# Editing a nanobody against the Morganellaceae terminase small subunit

The target was the terminase small subunit from Morganellaceae.

Target sequence: MIMTIKRPRKPPARKPTPLNAQMERFCQEYLKAPDNQTDAAIAAGYAPGSACKRASVLMADPRIQERIAQLMQQRNKRTKMSADSG

Starting nanobody, numbered sequentially along the chain: QVQLVETGGGLVQAGGSLRLSCAASGNTFNIINRGWYRQAPGKQRELVAAINSGGNIVYADSVQGRFTISRDNAKNAVYLQMNSLTPEDTAVYFCNALKRSRGRPPSIYPYWGQGTQVTVSS

The two are predicted to dock like this:
Amino acid sequence: MIMTIKRPRKPPARKPTPLNAQMERFCQEYLKAPDNQTDAAIAAGYAPGSACKRASVLMADPRIQERIAQLMQQRNKRTKMSADSG
Amino acid sequence: QVQLVETGGGLVQAGGSLRLSCAASGNTFNIINRGWYRQAPGKQRELVAAINSGGNIVYADSVQGRFTISRDNAKNAVYLQMNSLTPEDTAVYFCNALKRSRGRPPSIYPYWGQGTQVTVSS
């Protein structure tokens, strides 16, 4: 019998819940067209009839804010590196 | 840089009311979202209420009907009126502002205040 020596410990309750795949897709779609968050929600698979409200809720989520900020910074750094490589 | 300062927290008995204020200063152009969040011990930070630049408001289900977010654009301030408070509302309340740069490519920048303690006793 393989004894499980690893004791899975739940993280402290204050640890942020990770983004699910649909939320991650929203962040990626928002990056493409930041002026239309409703379209980003539709593209991420949220129901079109409630996408405006869903997008407003998502943009108020701190995890979403931080993920979008991170993705934009990563893209901006890559764009600068491409411009400087000439 | 945006600086956010929360005021109005404190100790209040159950059934009471408090009004939180959040003043923004610094480069406050292009703020696209303002909100109130709270974090109780051992819990993750959760949305309480948010208002975007177009005036659209969202509330957490647990505060709908009891709390009201409002803003004063001339003072660069947002407010949270909290009525019918219960011990479950006890938390540190944080103000947030989401700024989007107008550059190409654009960036977003979340800014947070230091938080204000709200304690509701029974």

All structures and binding outcomes here were computed predictions, and none was measured.

## Round 1: L98V+R100Y+I108R

In the binder's CDR3, L98 rested against target Q65, and I108 against target Q65, I68, A69 and M72. Binder R100 formed a salt bridge with target D35 and a hydrogen bond to the P34 backbone. Together, the edits were expected to hurt binding greatly, and the starting design was retained. The variant could not be placed reliably, possibly because arginine brought a charge into a largely nonpolar patch.

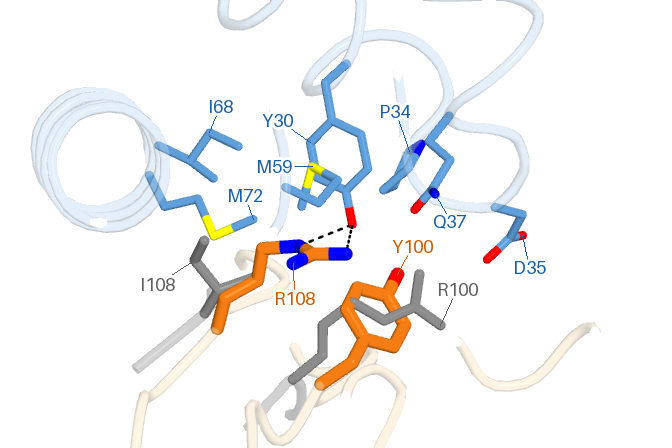
I108R and R100Y are shown with old side chains gray, new ones orange and target residues, including P34, D35, I68 and M72, blue. Throughout, dashed lines are the polar contacts of just the one model drawn; the text counts only contacts that most of the models share.

## Round 2: R100L

This edit removed the binder arginine that engaged target P34 and D35. It was expected to help and was carried forward. L100 lay against target P34, while binder R102 took over the salt bridge with D35. Leucine probably suited the nonpolar proline ring, with a nearby arginine still satisfying the charge.

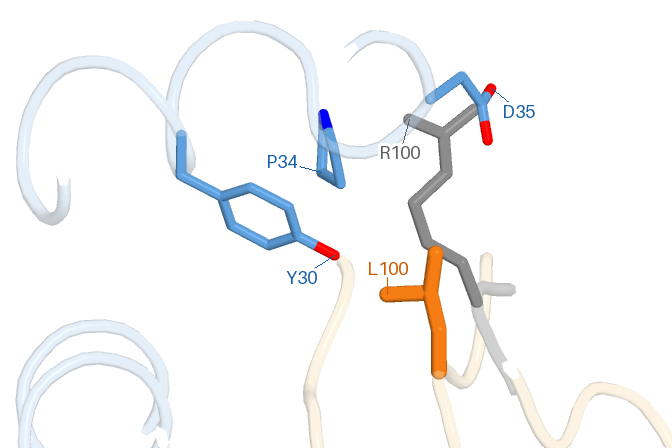
R100L is shown beside target Y30, P34 and D35.

## Round 3: V58G+L98F

Binder V58, in CDR2, contacted target S56 and V57, while binder L98 met target Q65. Relative to the best design so far, the pair was expected to hurt severely and was dropped. No dependable binding arrangement emerged. Glycine may have removed useful packing, or phenylalanine may have crowded the interface.

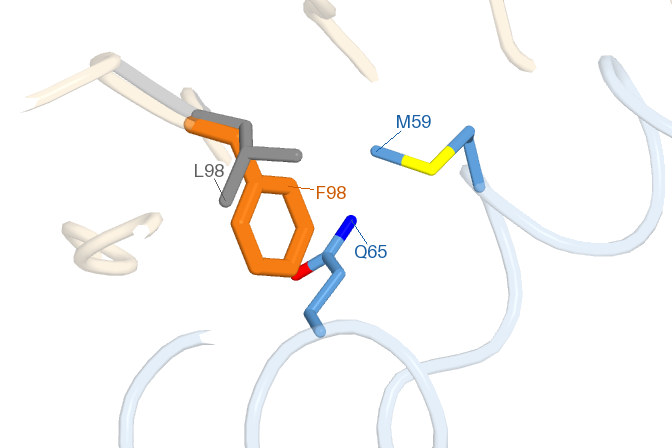
L98F is overlaid on the earlier design's pose, near target M59 and Q65.

## Round 4: N52F

N52, in CDR2, only grazed target Q37 and S56. Phenylalanine was expected to make little difference and was not kept. The ring settled against target S56 and M59, but this added contact brought no evident benefit.

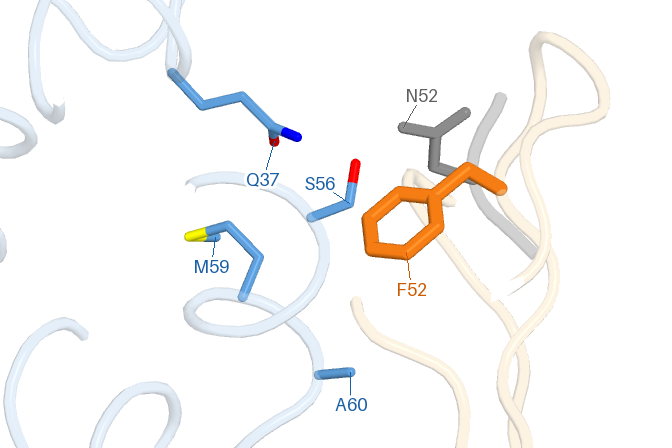
N52F appears with target Q37, S56, M59 and A60.

## Round 5: L98F+I108L+P110I

Binder L98 and P110 both touched target Q65, and binder I108 now sat among target Y30, I68, A69 and M72. These CDR3 edits were expected to hurt and were discarded.

F98 added target M59 and I68, and I110 added target E66. However, L108 lost target Y30, and binder P106 lost target P34. The new side chains may have shifted the loop away from a better fit.

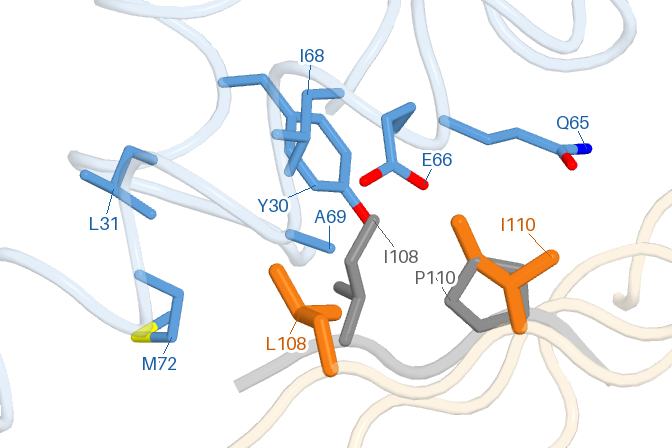
I108L and P110I are drawn with target Y30, Q65, E66, I68 and M72.

## Round 6: R102S+S107K

In CDR3, R102 supplied the salt bridge to target D35, and S107 hydrogen-bonded to target N76. Replacing both was expected to hurt greatly, so neither edit was kept. The modelled complex was too uncertain to assign contacts, though losing either polar interaction could have contributed.

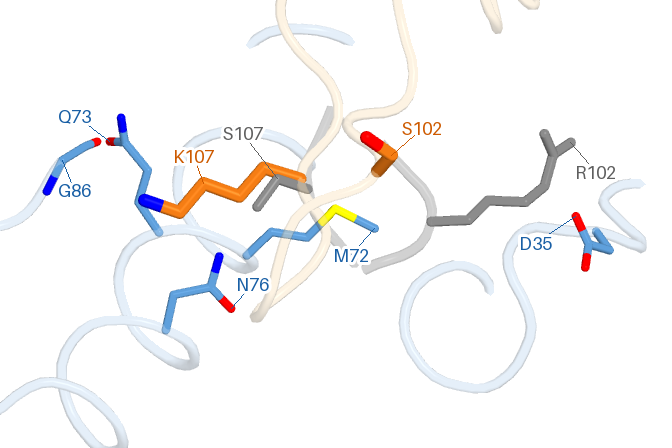
S107K and R102S are laid onto the earlier design's pose, near target D35, M72 and N76.

## Round 7: F29S+G103S+P106R

Neither F29 in CDR1 nor G103 in CDR3 touched the target consistently, whereas binder P106 leaned on target P34. The combination was expected to help and became the best design so far.

R106 kept the contact with target P34, formed a salt bridge with D35 and made a backbone hydrogen bond to N76. Binder N52 also gained a hydrogen bond to target S56. Since neither serine made lasting contact, arginine was a plausible contributor, but its effect was not isolated.

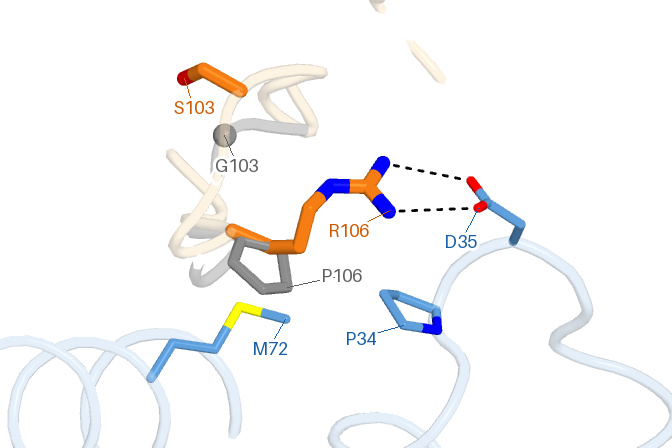
P106R and G103S are shown with target P34, D35 and M72.

## Round 8: L98R+P105S+I108M

Binder L98 contacted target Q65, binder P105 contacted target N76, and binder I108 occupied the patch around target I68. The set was expected to hurt badly and was rejected. Its position on the target was unresolved. A charge at 98, a looser backbone at 105 or a more flexible side chain at 108 could each have unsettled CDR3.

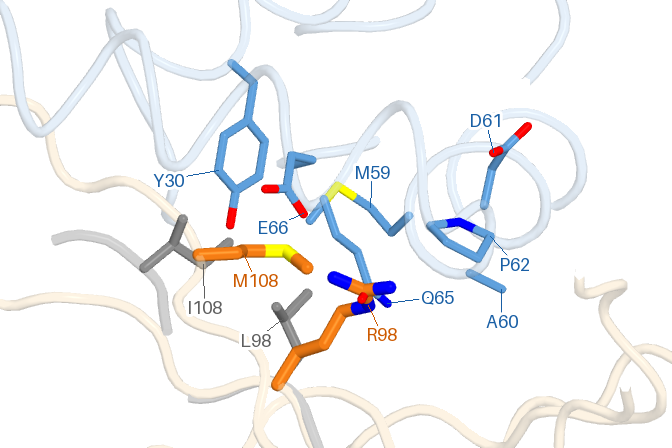
I108M and L98R are superimposed on the earlier design's pose, with target Y30, M59, P62 and Q65.

## Round 9: V58Y+N96H+R106V

These edits altered the packing of binder V58 against target S56 and V57, the hydrogen bond from CDR3 residue N96 to target Q65, and the links from binder R106 to target P34, D35 and N76. They were expected to hurt greatly and were not retained. No trustworthy complex resulted. Valine could not form a salt bridge, and the two larger rings may have lacked room.

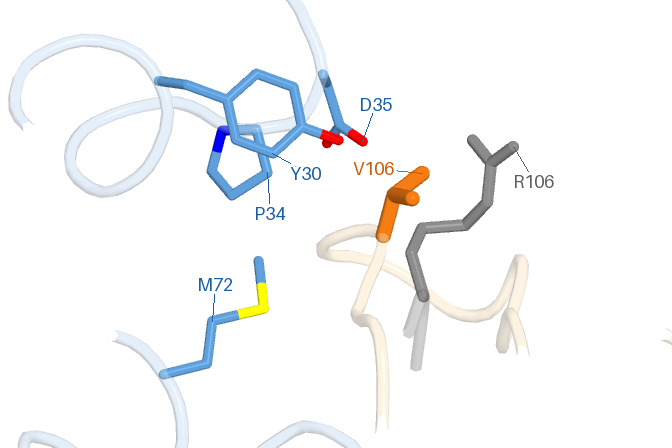
R106V appears beside target Y30, P34, D35 and M72.

## Round 10: R106P+S107R

Binder R106 paired with target D35, and both it and S107 hydrogen-bonded to target N76. The double edit, expected to hurt severely, was dropped. The binder's placement became uncertain. Proline had been accommodated at 106 earlier, so suspicion fell on the long, positive side chain at 107, a feature shared with round 6.

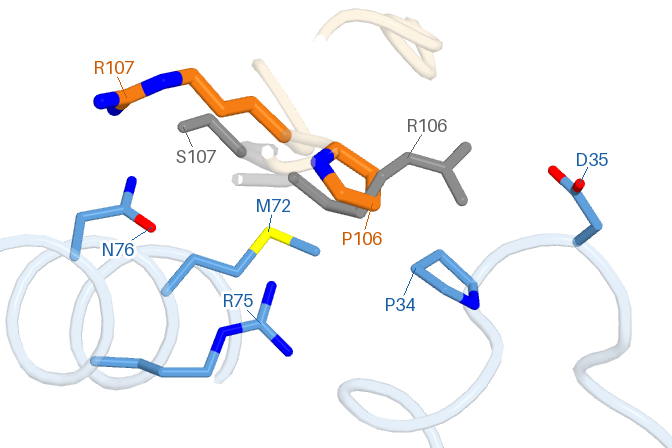
R106P and S107R are drawn with target P34, D35, R75 and N76.

## Round 11: N96D+L98I

Binder N96 and L98 both engaged target Q65, through a hydrogen bond and packing, respectively. Changing them was expected to hurt greatly, and the best design so far stood. The prediction gave no reliable contacts. Aspartate lacks asparagine's side-chain hydrogen-bond donor, and isoleucine branches closer to the backbone than leucine, so either could have spoiled the fit.

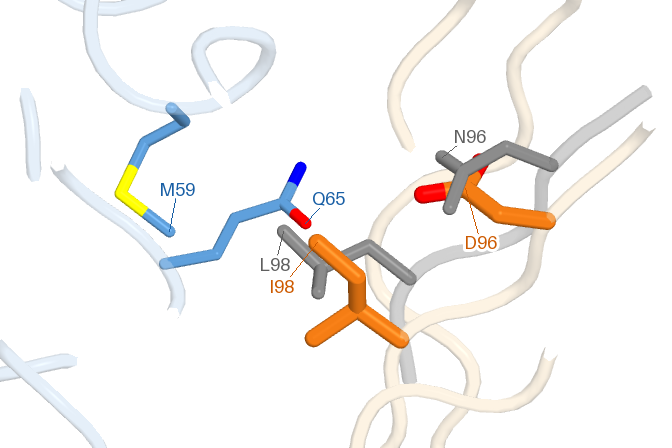
L98I and N96D are shown near target M59 and Q65.

## Round 12: R106W

Binder R106, which contacted target P34, D35 and N76, was changed alone. Tryptophan was expected to hurt sharply and was rejected. It touched target Y30, L31, P34 and M72 and made a backbone hydrogen bond to R75, but the salt bridge and the bond to N76 were gone. Broader packing apparently could not offset those losses or the cost of fitting a bulky ring.

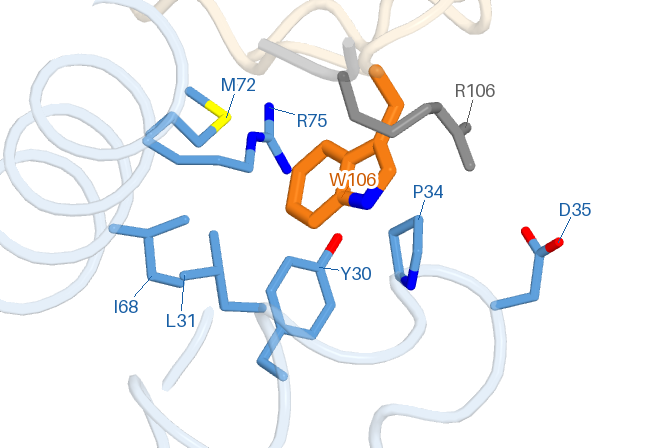
R106W appears among target Y30, L31, P34, D35, M72 and R75.

## Round 13: I32V+N52A+P110S

I32, in CDR1, brushed target Y30 and M59, and binder P110 lightly touched target Q65 and A69. Binder N52 hydrogen-bonded to target S56. The edits were expected to hurt and were set aside.

V32 and A52 made no persistent contact, S110 only grazed target Q65, and binder N96 lost its hydrogen bond to that residue. The smaller side chains may have left the interface less well supported.

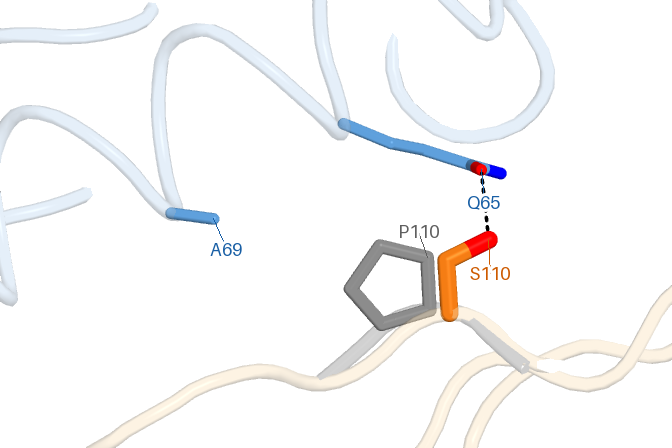
P110S is shown with target Q65 and A69.

## Round 14: N52D+P105H+R106P

Binder N52 bonded to target S56, binder P105 rested on target N76, and binder R106 engaged target P34, D35 and N76. This combination was expected to leave binding about unchanged and was not adopted.

D52 and P106 preserved the hydrogen bonds at their positions. H105 lay against target N76 and T79 and added a backbone hydrogen bond to N76. These gains may have compensated for the missing salt bridge.

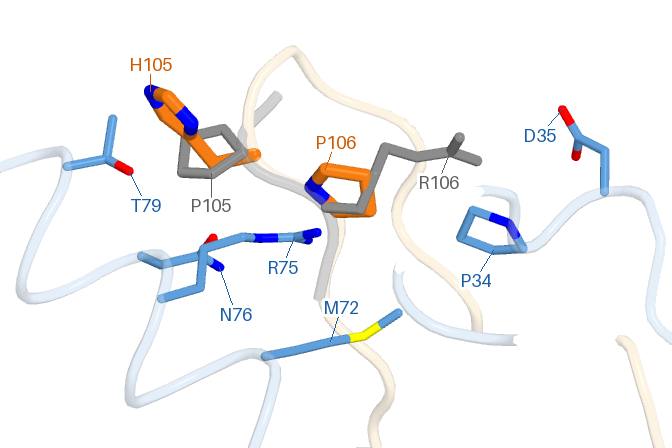
R106P and P105H are drawn with target P34, D35, N76 and T79.

## Round 15: N33L+N52F

N33, in CDR1, made only glancing contact with target M59, A60 and Q65, while binder N52 hydrogen-bonded to target S56. The pair was expected to help and was carried forward.

L33 and F52 both pressed against target M59. F52 also contacted target S56, which gained a hydrogen bond from binder N56. Because N52F alone had been neutral in an earlier design, the benefit probably came from leucine, or from both nonpolar side chains covering the methionine together.

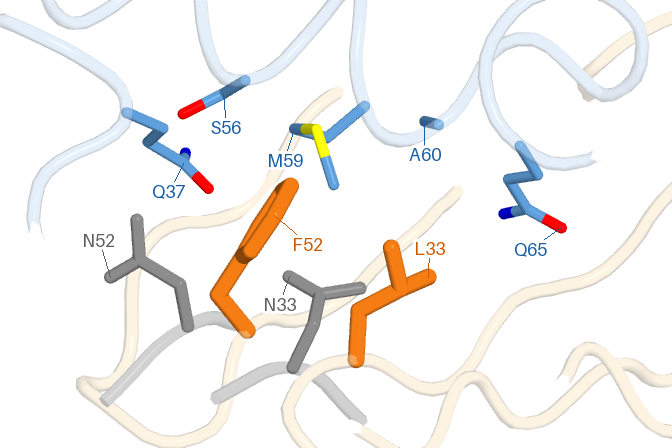
N52F and N33L appear with target S56, M59, A60 and Q65.

## Round 16: A50D

A50, in CDR2, just reached target A60. Aspartate was expected to hurt greatly, so alanine stayed. The variant had no well-defined position on the target. A larger, charged group was probably difficult to accommodate beside the nonpolar target alanine.

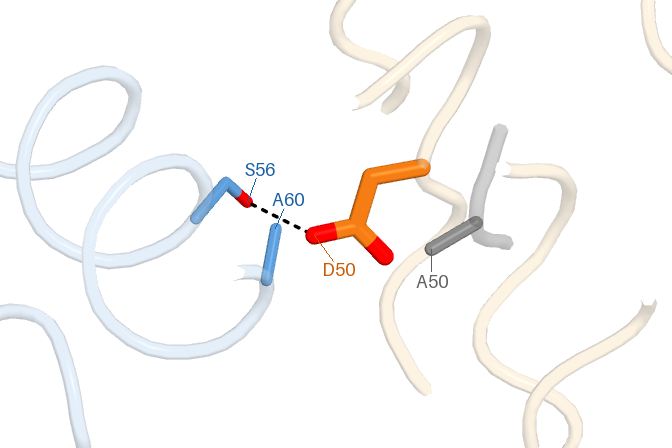
A50D is shown near target S56 and A60.

## The final design

The best design overall came from round 15 and carried F29S+N33L+N52F+R100L+G103S+P106R. Together, these edits were expected to help binding greatly relative to the start, and the interface was predicted with confidence.

Final sequence: QVQLVETGGGLVQAGGSLRLSCAASGNTSNIILRGWYRQAPGKQRELVAAIFSGGNIVYADSVQGRFTISRDNAKNAVYLQMNSLTPEDTAVYFCNALKLSRSRPRSIYPYWGQGTQVTVSS

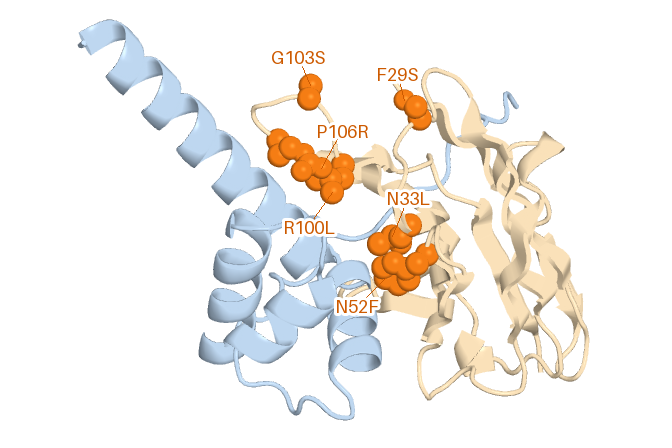
The whole final complex is shown with the target pale blue, the binder pale orange and side chains that differ from the start as orange spheres.

## What the predictions favored

The predictions favored nonpolar side chains fitted to the target's nonpolar surfaces: binder L33 and F52 at target M59, binder L100 at target P34, and binder I108 among target Y30, I68, A69 and M72. Polar contacts complemented these, with binder N56, N96 and S107 hydrogen-bonding to target S56, Q65 and N76, respectively. Arginine at binder position 106 suited target D35, although proline there, with two accompanying edits, fared about as well.

Binder V58 and L98 supplied packing at target S56 and V57 and at Q65, respectively. The unedited framework contributed Y37, L47 and W112 around target A60 and P62, and Q44 at target P16 and T17.

The clearest choices to avoid were aspartate at binder position 50 and tryptophan at 106. Every variant altering binder V58, N96, L98, S107 or I108 was also disfavored, though these positions were only changed in combinations. Added contact alone did not reliably improve predicted binding.